The target is a Holliday junction resolvase from Bacillales, or possibly one domain of it. Enzymes of this class cut the four-way DNA junctions formed during recombination.

Target sequence: MNQIAFEIVGQPVAQGRPRAGKSFTGKTVLYDPAKSRDFKQYVKLVASQHKPQELIQGPIHLELTFYQPTPKKYQTRPKQELIAAGLLLPTTKPDVDNLAKGVKDGLFKVIWQDDSQVVSITVKKLYSMTPRVDVLISY

Starting design, a 67-residue minibinder: QEEEEEEEDEKVKKFMLKILEKMEKKSKNPDNREILKALKNMFKRQPDVKVMYRMFLQVLQVLLQQQ

Folding the sequences together gives this model.
């Protein structure tokens, strides 16, 4: 089994709903919200440091852990202990599926050839004083 | 006390943004310029300067590896 592991430092940004606009010729075009687009560019940049010599062929198992910034109200010692124990978890937006899509879109064509290669995905959302995404790719 | 800390944070944040802007203007690769523009916008949205600094270091590490 081969693995690629790295972190994407910073608060994770979920894929937002695409927006509709008009091109110069009047045709309808779809585009990402700025926050989503910017984050995907950042994911691509970080992932490029871990690019394999050849894009991965075959099945991929993807594990993503999203660390949301710990709110001030949870930065007390008792709350931090609950977070470390896995007993205080983020239950507000963004949704884990939208978070995963933002990262997967940034890994596409940098690490693997086609999203259909991802045969399993595990996604977790946690609090941390060091917001980031931990990425583990098994192939 | 709290005001002084916020004022120093804003100075550090402005410094990092100024460096990214210089890197964007010096970049001859249009793909790199678009990435640097996206990073500037992300940094402007980041309220925690410690997180912003760690992101900044990660960006520098990657860009230096590309040379």
């Amino acid at each position: 089994m081969n693995q690629i592991a790295f972190e994407i430092v910073g608060q994770p940004v979920a894929q937002g709903r695409p927006r509709a606009g008009k091109s110069f010729t009047g045709k309808t075009v779809l585009y990402d919200p700025a926050k989503s687009r910017d984050f995907k560019q950042y994911v691509k940049l970080v992932a490029s440091q871990h690019k394999p010599q050849e894009l991965i062929q075959g099945p991929i198992h993807l594990e993503l852990t999203f660390y949301q910034p710990t709110p001030k109200k949870y930065q007390t010692r008792p709350k931090q202990e609950l977070i470390a124990a896995g007993l205080l978890l983020p239950t507000t937006k963004p949704d884990v599926d939208n978070l995963a899509k933002g990262v997967k879109d940034g890994l596409f064509k940098v690490i693997w050839q086609d999203d259909s290669q991802v045969v399993s995905i595990t996604v977790k959302k946690l609090y941390s004083m060091t917001p980031r995404v931990d990425v583990l790719i098994s192939y | 006390q709290e005001e002084e800390e916020e004022e120093e944070d804003e100075k550090v944040k402005k410094f990092m943004l100024k460096i990214l802007e210089k890197m964007e203007k010096k970049s001859k690769n249009p793909d790199n310029r678009e990435i640097l523009k996206a990073l500037k916008n992300m940094f402007k949205r980041q309220p925690d300067v410690k997180v912003m600094y760690r992101m900044f270091l990660q960006v520098l590490q990657v860009l230096l590896q590309q040379q």

The site centers on a target helix, running from charged Lys35 and Asp38 through Tyr42, Leu45 and Val46 to Gln49. Beside it lie a strand bearing Glu7 and Val9 and loops bearing Gly10, Gln11 and Pro131. The binder meets this surface with its second and third helices.

All structures and changes in binding described here are predictions, not measurements. Each trial makes replacements in the incumbent, the best binder so far, and is judged against it.

## Trial 1

Changing lysine 14 to glutamine and alanine 38 to valine makes predicted binding weaker. Position 14, in the first helix, has no lasting target contact. Valine meets target Asp38 and Gln41 just as alanine does, while binder Val59 loses target Leu45. The added bulk may disturb the fit. Neither replacement is kept.

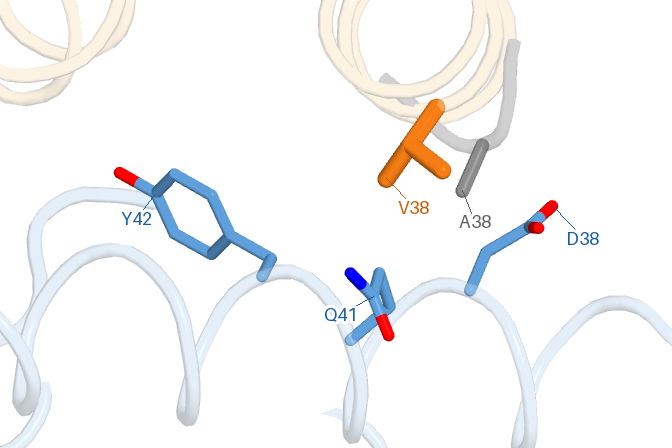
Alanine 38 to valine beside target Asp38, Gln41 and Tyr42, with the old side chain gray, the new one orange and the target's residues blue. Throughout, dashed lines are the polar contacts of just the one model drawn; only those that persist from model to model count as bonds in the text.

## Trial 2

With glutamate 5 to glutamine, isoleucine 35 to leucine, asparagine 41 to arginine and glutamine 66 to asparagine, computed affinity probably rises above the incumbent's. Leucine retains target Leu45 and also reaches Gln41. Arginine turns a glancing contact with target Asp38 into a salt bridge, despite the like charge of target Arg37 nearby. Positions 5 and 66 make little or no contact. The bridge and wider packing are plausible causes, though neither is isolated. This variant becomes the incumbent.

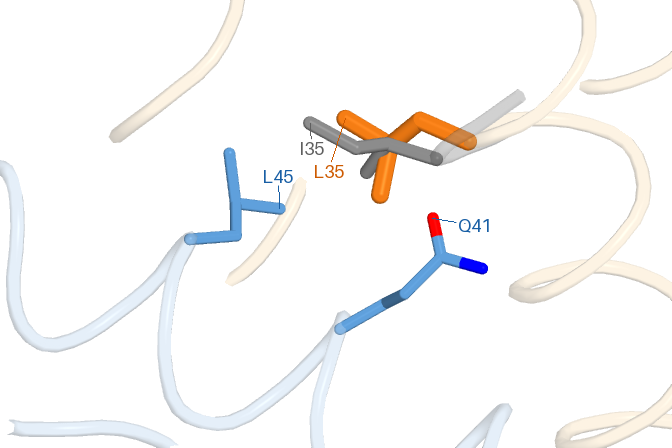
Isoleucine 35 to leucine beside target Gln41 and Leu45.

## Trial 3

Next come leucine 35 to methionine, glutamine 61 to leucine, leucine 63 to arginine and glutamine 65 to glutamate. The predicted call is reduced binding. Methionine keeps leucine's partners, and position 61 still grazes target Gln49. However, position 65 gives up its hydrogen bond to that glutamine, and binder Val59 leaves target Tyr42. These losses may outweigh a new salt bridge from binder Arg54 to target Glu7. The incumbent stays.

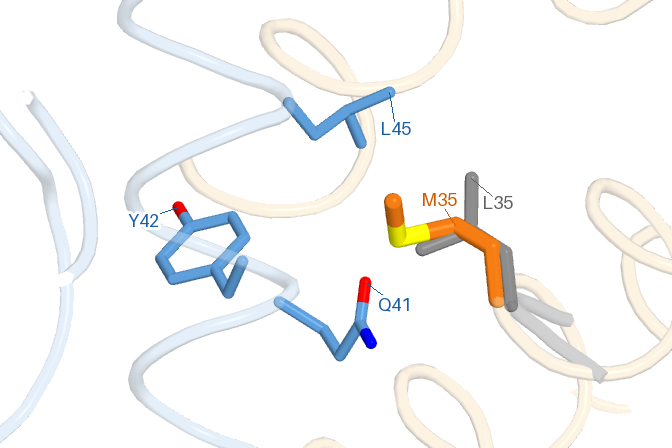
Leucine 35 to methionine beside target Gln41, Tyr42 and Leu45.

## Trial 4

The variant with leucine 35 to phenylalanine, alanine 38 to leucine, glutamine 58 to histidine and glutamine 65 to histidine performs far worse than the incumbent in the model. Binder Gln58 hydrogen-bonds to target Tyr42 and the backbone of Glu7 and Val9; histidine keeps only the packing against Val9 and Val46. A rigid ring probably cannot stand in for the flexible amide. Phenylalanine also loses target Gln41 and His65 loses Gln49, so the wider contacts of binder Leu38 come amid several losses.

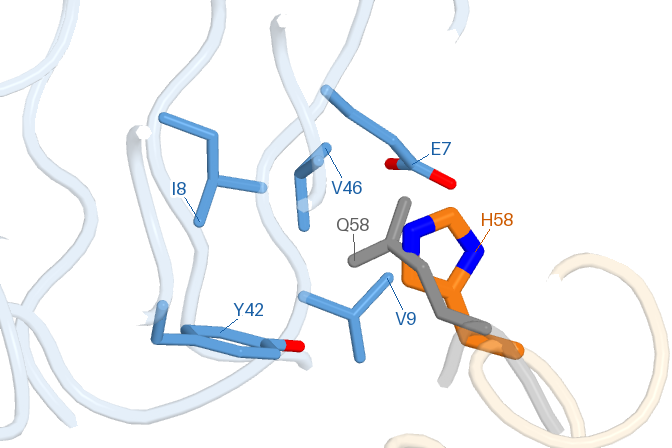
Glutamine 58 to histidine among target Glu7, Val9, Tyr42 and Val46.

## Trial 5

Carrying arginine 41 to histidine and methionine 55 to isoleucine, the binder is predicted to bind far worse than the incumbent. Histidine, usually uncharged, offers target Asp38 a hydrogen bond in place of a salt bridge. Isoleucine retains target Val9 and Gly10 and adds Tyr42. The lost charge pair is the more visible cost, although the branched isoleucine may also fit poorly.

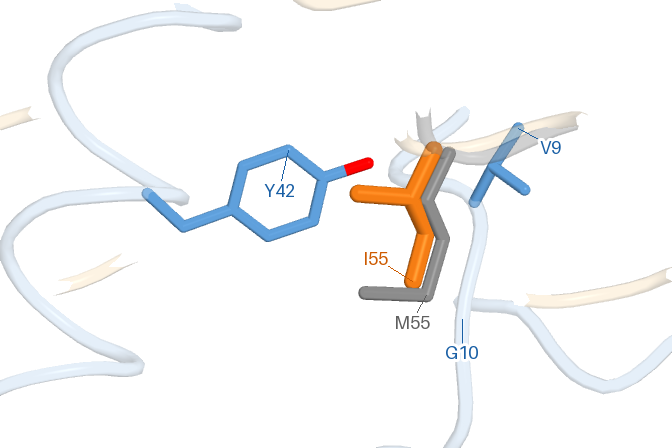
Methionine 55 to isoleucine beside target Val9, Gly10 and Tyr42.

## Trial 6

Changing valine 12 to isoleucine, alanine 38 to valine, valine 62 to isoleucine and glutamine 65 to lysine leaves predicted binding about the same. Position 12 lies off the interface. Binder Val38 adds target Gln41 and Tyr42, but binder Leu35 and Leu39 respectively lose them. Isoleucine 62 trades target Leu45 for Val46, and lysine drops the hydrogen bond to target Gln49. Gains and losses appear to cancel, and the incumbent stays.

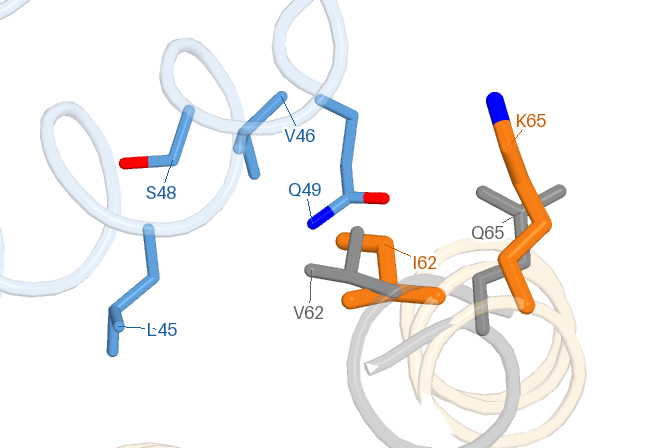
Valine 62 to isoleucine and glutamine 65 to lysine near target Leu45, Val46 and Gln49.

## Trial 7

With arginine 45 to serine and glutamine 46 to tryptophan, computed affinity probably sinks far below the incumbent's. Arginine lies against target Lys35 and forms a salt bridge with Asp38; short, neutral serine does neither. Tryptophan, in the binder's loop, settles against target Gly10 and Gln11, while binder Met55 loses target Val9 and Gly10. Both the missing charge and the intruding ring could contribute.

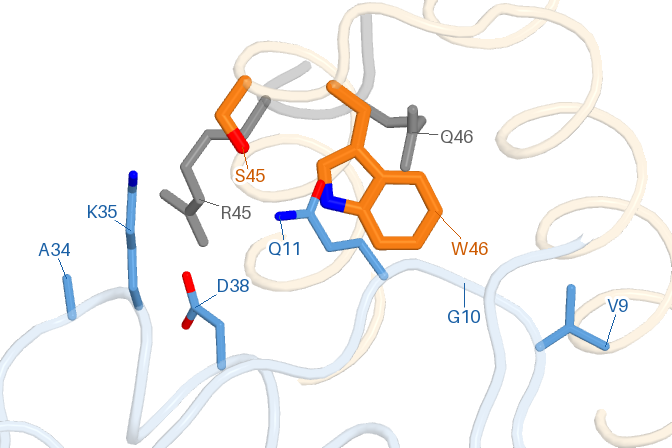
Glutamine 46 to tryptophan and arginine 45 to serine near target Gly10, Gln11, Lys35 and Asp38.

## Trial 8

For glutamine 46 to lysine with valine 62 to isoleucine, the prediction is reduced binding. Lysine gives up a light contact with target Gln11. Isoleucine adds target Val46 while keeping Leu45 and Gln49, but binder Gln65 loses its hydrogen bond to Gln49. The extra packing seems not to repay these polar losses.

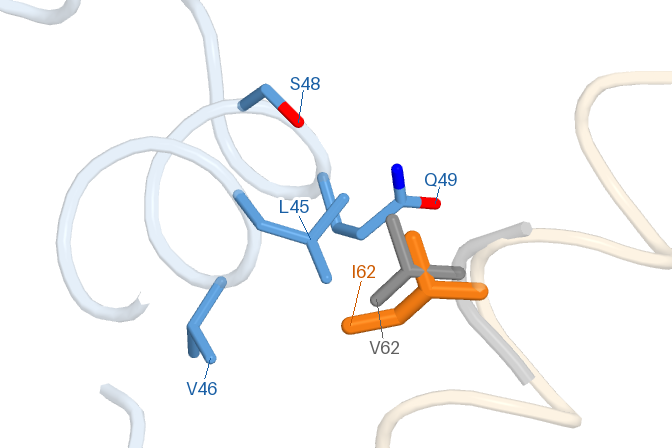
Valine 62 to isoleucine among target Leu45, Val46 and Gln49.

## Trial 9

The variant with lysine 14 to glutamine, alanine 38 to valine, valine 62 to isoleucine and glutamine 65 to lysine performs on par with the incumbent in the model. Its contacts shift exactly as in trial 6, from which it differs only at positions 12 and 14. This suggests that these mild replacements away from the target matter little. The incumbent stays.

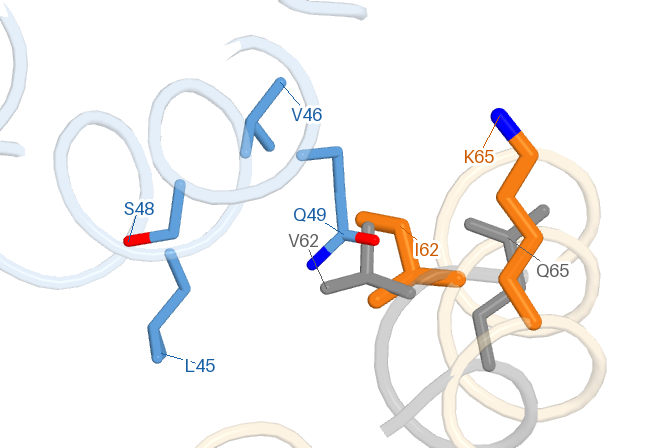
Valine 62 to isoleucine and glutamine 65 to lysine beside target Leu45, Val46 and Gln49.

## Trial 10

Carrying leucine 35 to tyrosine, alanine 38 to lysine, arginine 45 to lysine and arginine 54 to glutamine, the binder is expected to bind far worse. No reliable complex emerges, so new contacts cannot be read. In the incumbent, positions 35 and 38 sit against the target helix, where larger side chains may not fit, and lysine may reproduce arginine's bridge to target Asp38 poorly.

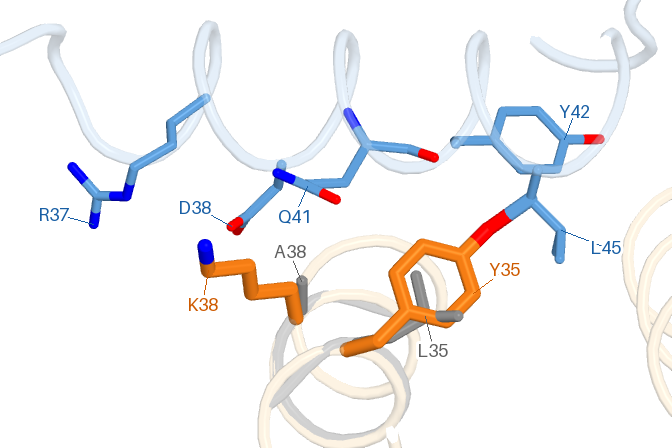
Leucine 35 to tyrosine and alanine 38 to lysine near target Asp38, Gln41, Tyr42 and Leu45.

## Trial 11

Changing methionine 42 to arginine, arginine 45 to lysine, arginine 54 to tyrosine and methionine 55 to tyrosine makes predicted binding much weaker. The binder's placement is again uncertain. The incumbent's methionines cover target Phe39, Tyr42, Val9 and Gly10, a largely nonpolar surface that may accept neither a charge nor a bulky ring.

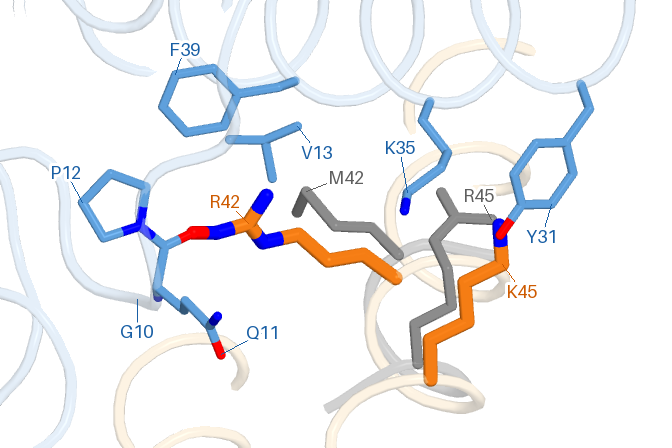
Methionine 42 to arginine and arginine 45 to lysine near target Gln11, Lys35 and Phe39.

## Trial 12

With arginine 54 to aspartate and methionine 55 to threonine, computed affinity probably rises above the incumbent's. Arginine only brushes target Glu7, Val9 and Thr130, and aspartate brushes Val9 alone. Threonine rests against target Tyr42 instead of Val9 and Gly10. Binder Val51 now reaches Gly10, and binder Gln46 hydrogen-bonds to target Gln11, although the bond from binder Gln65 to target Gln49 goes. The shorter pair may let the binder's loop settle closer. This variant becomes the incumbent.

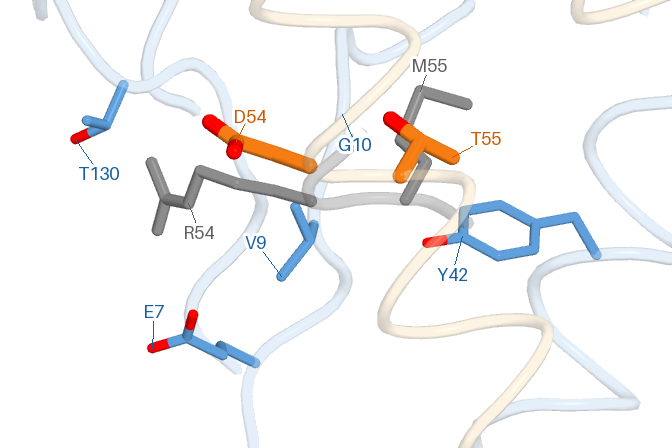
Methionine 55 to threonine and arginine 54 to aspartate near target Glu7, Val9, Gly10 and Tyr42.

## Trial 13

Next are alanine 38 to valine and threonine 55 to methionine. The predicted call is reduced binding. Valine adds target Tyr42, and methionine regains target Val9 and Gly10. Yet binder Leu35 loses target Gln41, binder Leu39 loses Tyr42, and the loop's hydrogen bond to Gln11 disappears. The larger side chains seem to gain contacts at their neighbors' expense.

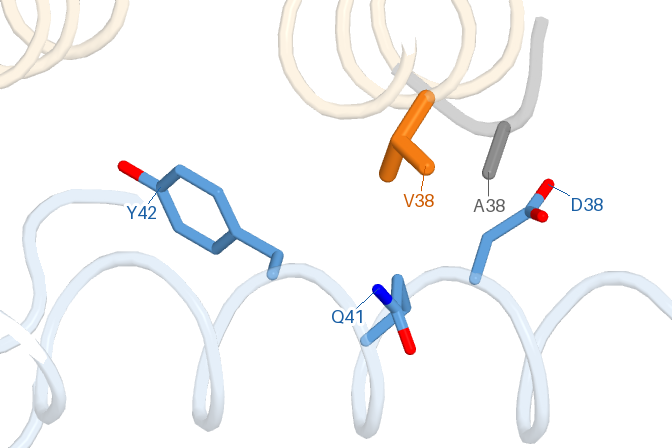
Alanine 38 to valine beside target Asp38, Gln41 and Tyr42.

## Trial 14

The variant with leucine 39 to alanine, glutamine 46 to glutamate, valine 51 to threonine and valine 62 to isoleucine performs far worse than the incumbent in the model. Alanine falls short of target Tyr42, which binder Val59 also loses. Glutamate fails to keep the hydrogen bond to target Gln11, threonine loses Pro131, and isoleucine exchanges Leu45 for Val46. Thinner nonpolar cover of the tyrosine is one likely cost.

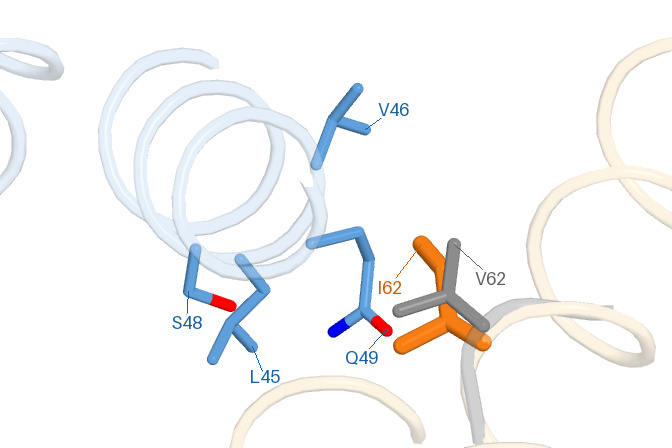
Valine 62 to isoleucine near target Leu45, Val46 and Gln49.

## Trial 15

Carrying alanine 38 to valine and aspartate 54 to leucine, the binder is predicted to bind far worse. Leucine picks up target Thr130. Valine gains no partner, while binder Leu35 again loses target Gln41 and binder Leu39 loses Tyr42. The recurring pattern suggests that valine props the second helix away from the target.

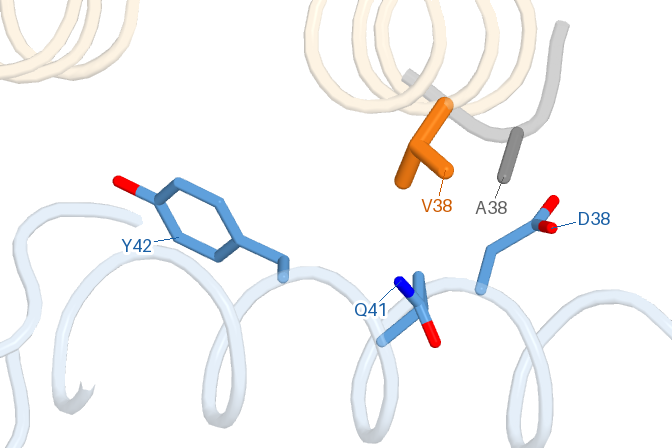
Alanine 38 to valine near target Asp38, Gln41 and Tyr42.

## Trial 16

Changing aspartate 54 to leucine and valine 62 to isoleucine makes no clear difference to predicted binding. Leucine skims target Val9 and Thr130, and isoleucine adds target Val46 without displacing anything. Leucine 54 is tolerated here, which points toward valine 38 as the liability in trial 15, unless isoleucine is compensating. The incumbent stays.

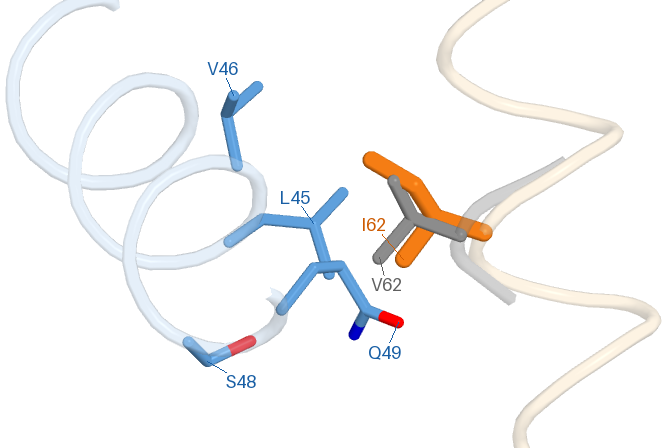
Valine 62 to isoleucine beside target Leu45, Val46 and Gln49.

## Trial 17

With aspartate 31 to glutamate and lysine 50 to leucine, computed affinity probably sinks far below the incumbent's, and no dependable binding arrangement is found. Neither original residue has a lasting target contact, so contacts do not explain the result. Both lie near the starts of binder helices and might support the fold.

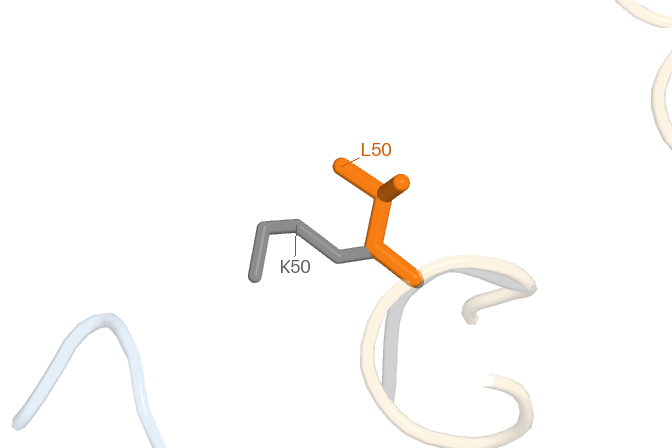
Lysine 50 to leucine, with no target residue close enough to be drawn.

## Trial 18

For leucine 35 to phenylalanine, methionine 42 to leucine, arginine 45 to leucine and glutamine 58 to asparagine, the prediction is greatly reduced binding. The modelled complex is too uncertain to interpret. Leucine 45 of the binder cannot form a salt bridge with target Asp38, and asparagine may be too short to link the target's strand to Tyr42.

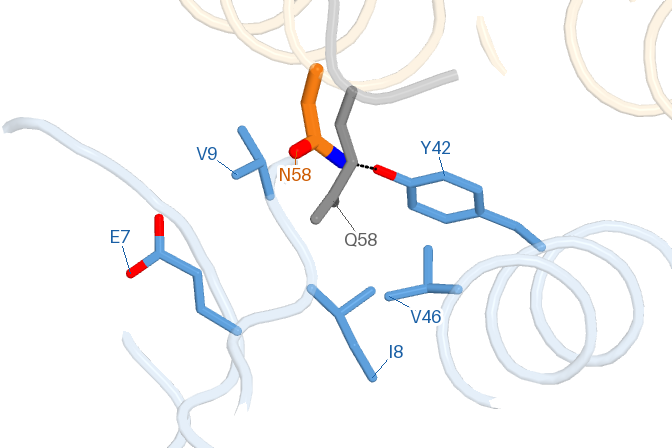
Glutamine 58 to asparagine among target Glu7, Val9, Tyr42 and Val46.

## Trial 19

The variant with glutamine 58 to leucine and valine 59 to tryptophan performs far worse than the incumbent in the model, with no trustworthy placement. Leucine's side chain cannot make glutamine's hydrogen bonds, and tryptophan probably overfills the space valine occupies against target Tyr42 and Leu45.

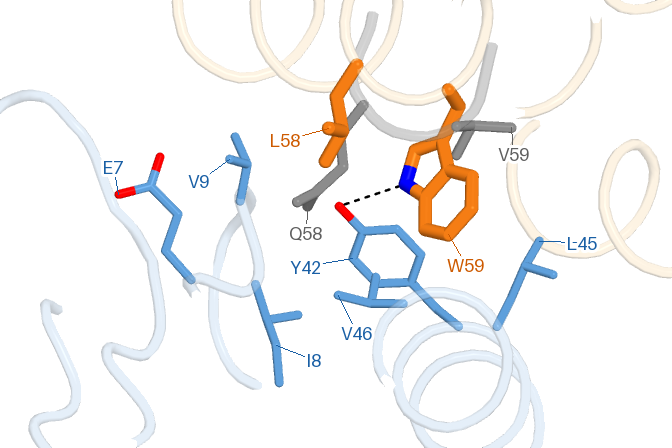
Glutamine 58 to leucine and valine 59 to tryptophan near target Glu7, Val9, Tyr42 and Leu45.

## What the target wants

The best design combines the replacements of trials 2 and 12. It is predicted to bind better than the start, with a confidently modelled interface.

Final sequence: QEEEQEEEDEKVKKFMLKILEKMEKKSKNPDNRELLKALKRMFKRQPDVKVMYDTFLQVLQVLLQNQ

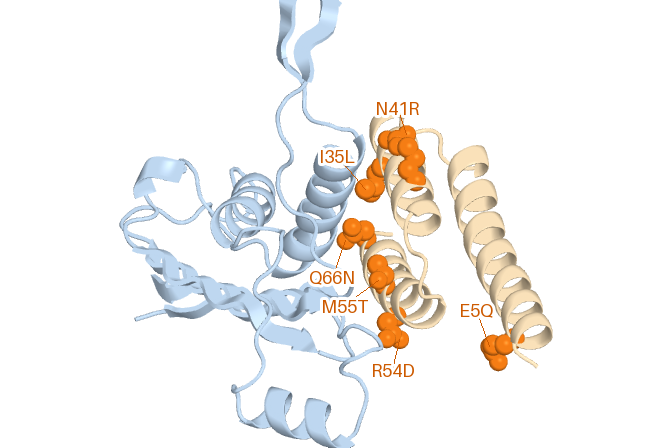
The whole final complex, with the target pale blue, the binder pale orange and side chains that differ from the start as orange spheres.

The predictions favor modestly sized nonpolar side chains around target Tyr42 and Leu45, supplied by binder Leu35, Leu39, Met42, Val59, Val62 and Leu63, with binder Val51 against target Gly10 and Pro131. They favor arginines at binder positions 41 and 45, paired with target Asp38, and glutamine at 58, bonded to the target's strand backbone and Tyr42. At the edges, binder Gln46 and Asn66 offer neutral amides to target Gln11 and Gln49. Small side chains appear to suit binder positions 38 and 55, while 54 and 62 allow some latitude.

Because replacements always come in groups, individual preferences remain inferences. Every variant that gives up binder Arg41, Arg45 or Gln58 fares far worse in prediction, as does every one placing a large aromatic ring at 35, 46, 55 or 59. The predictions also discourage bulk that displaces neighboring contacts, and any assumption that a residue is free to change because it does not touch the target.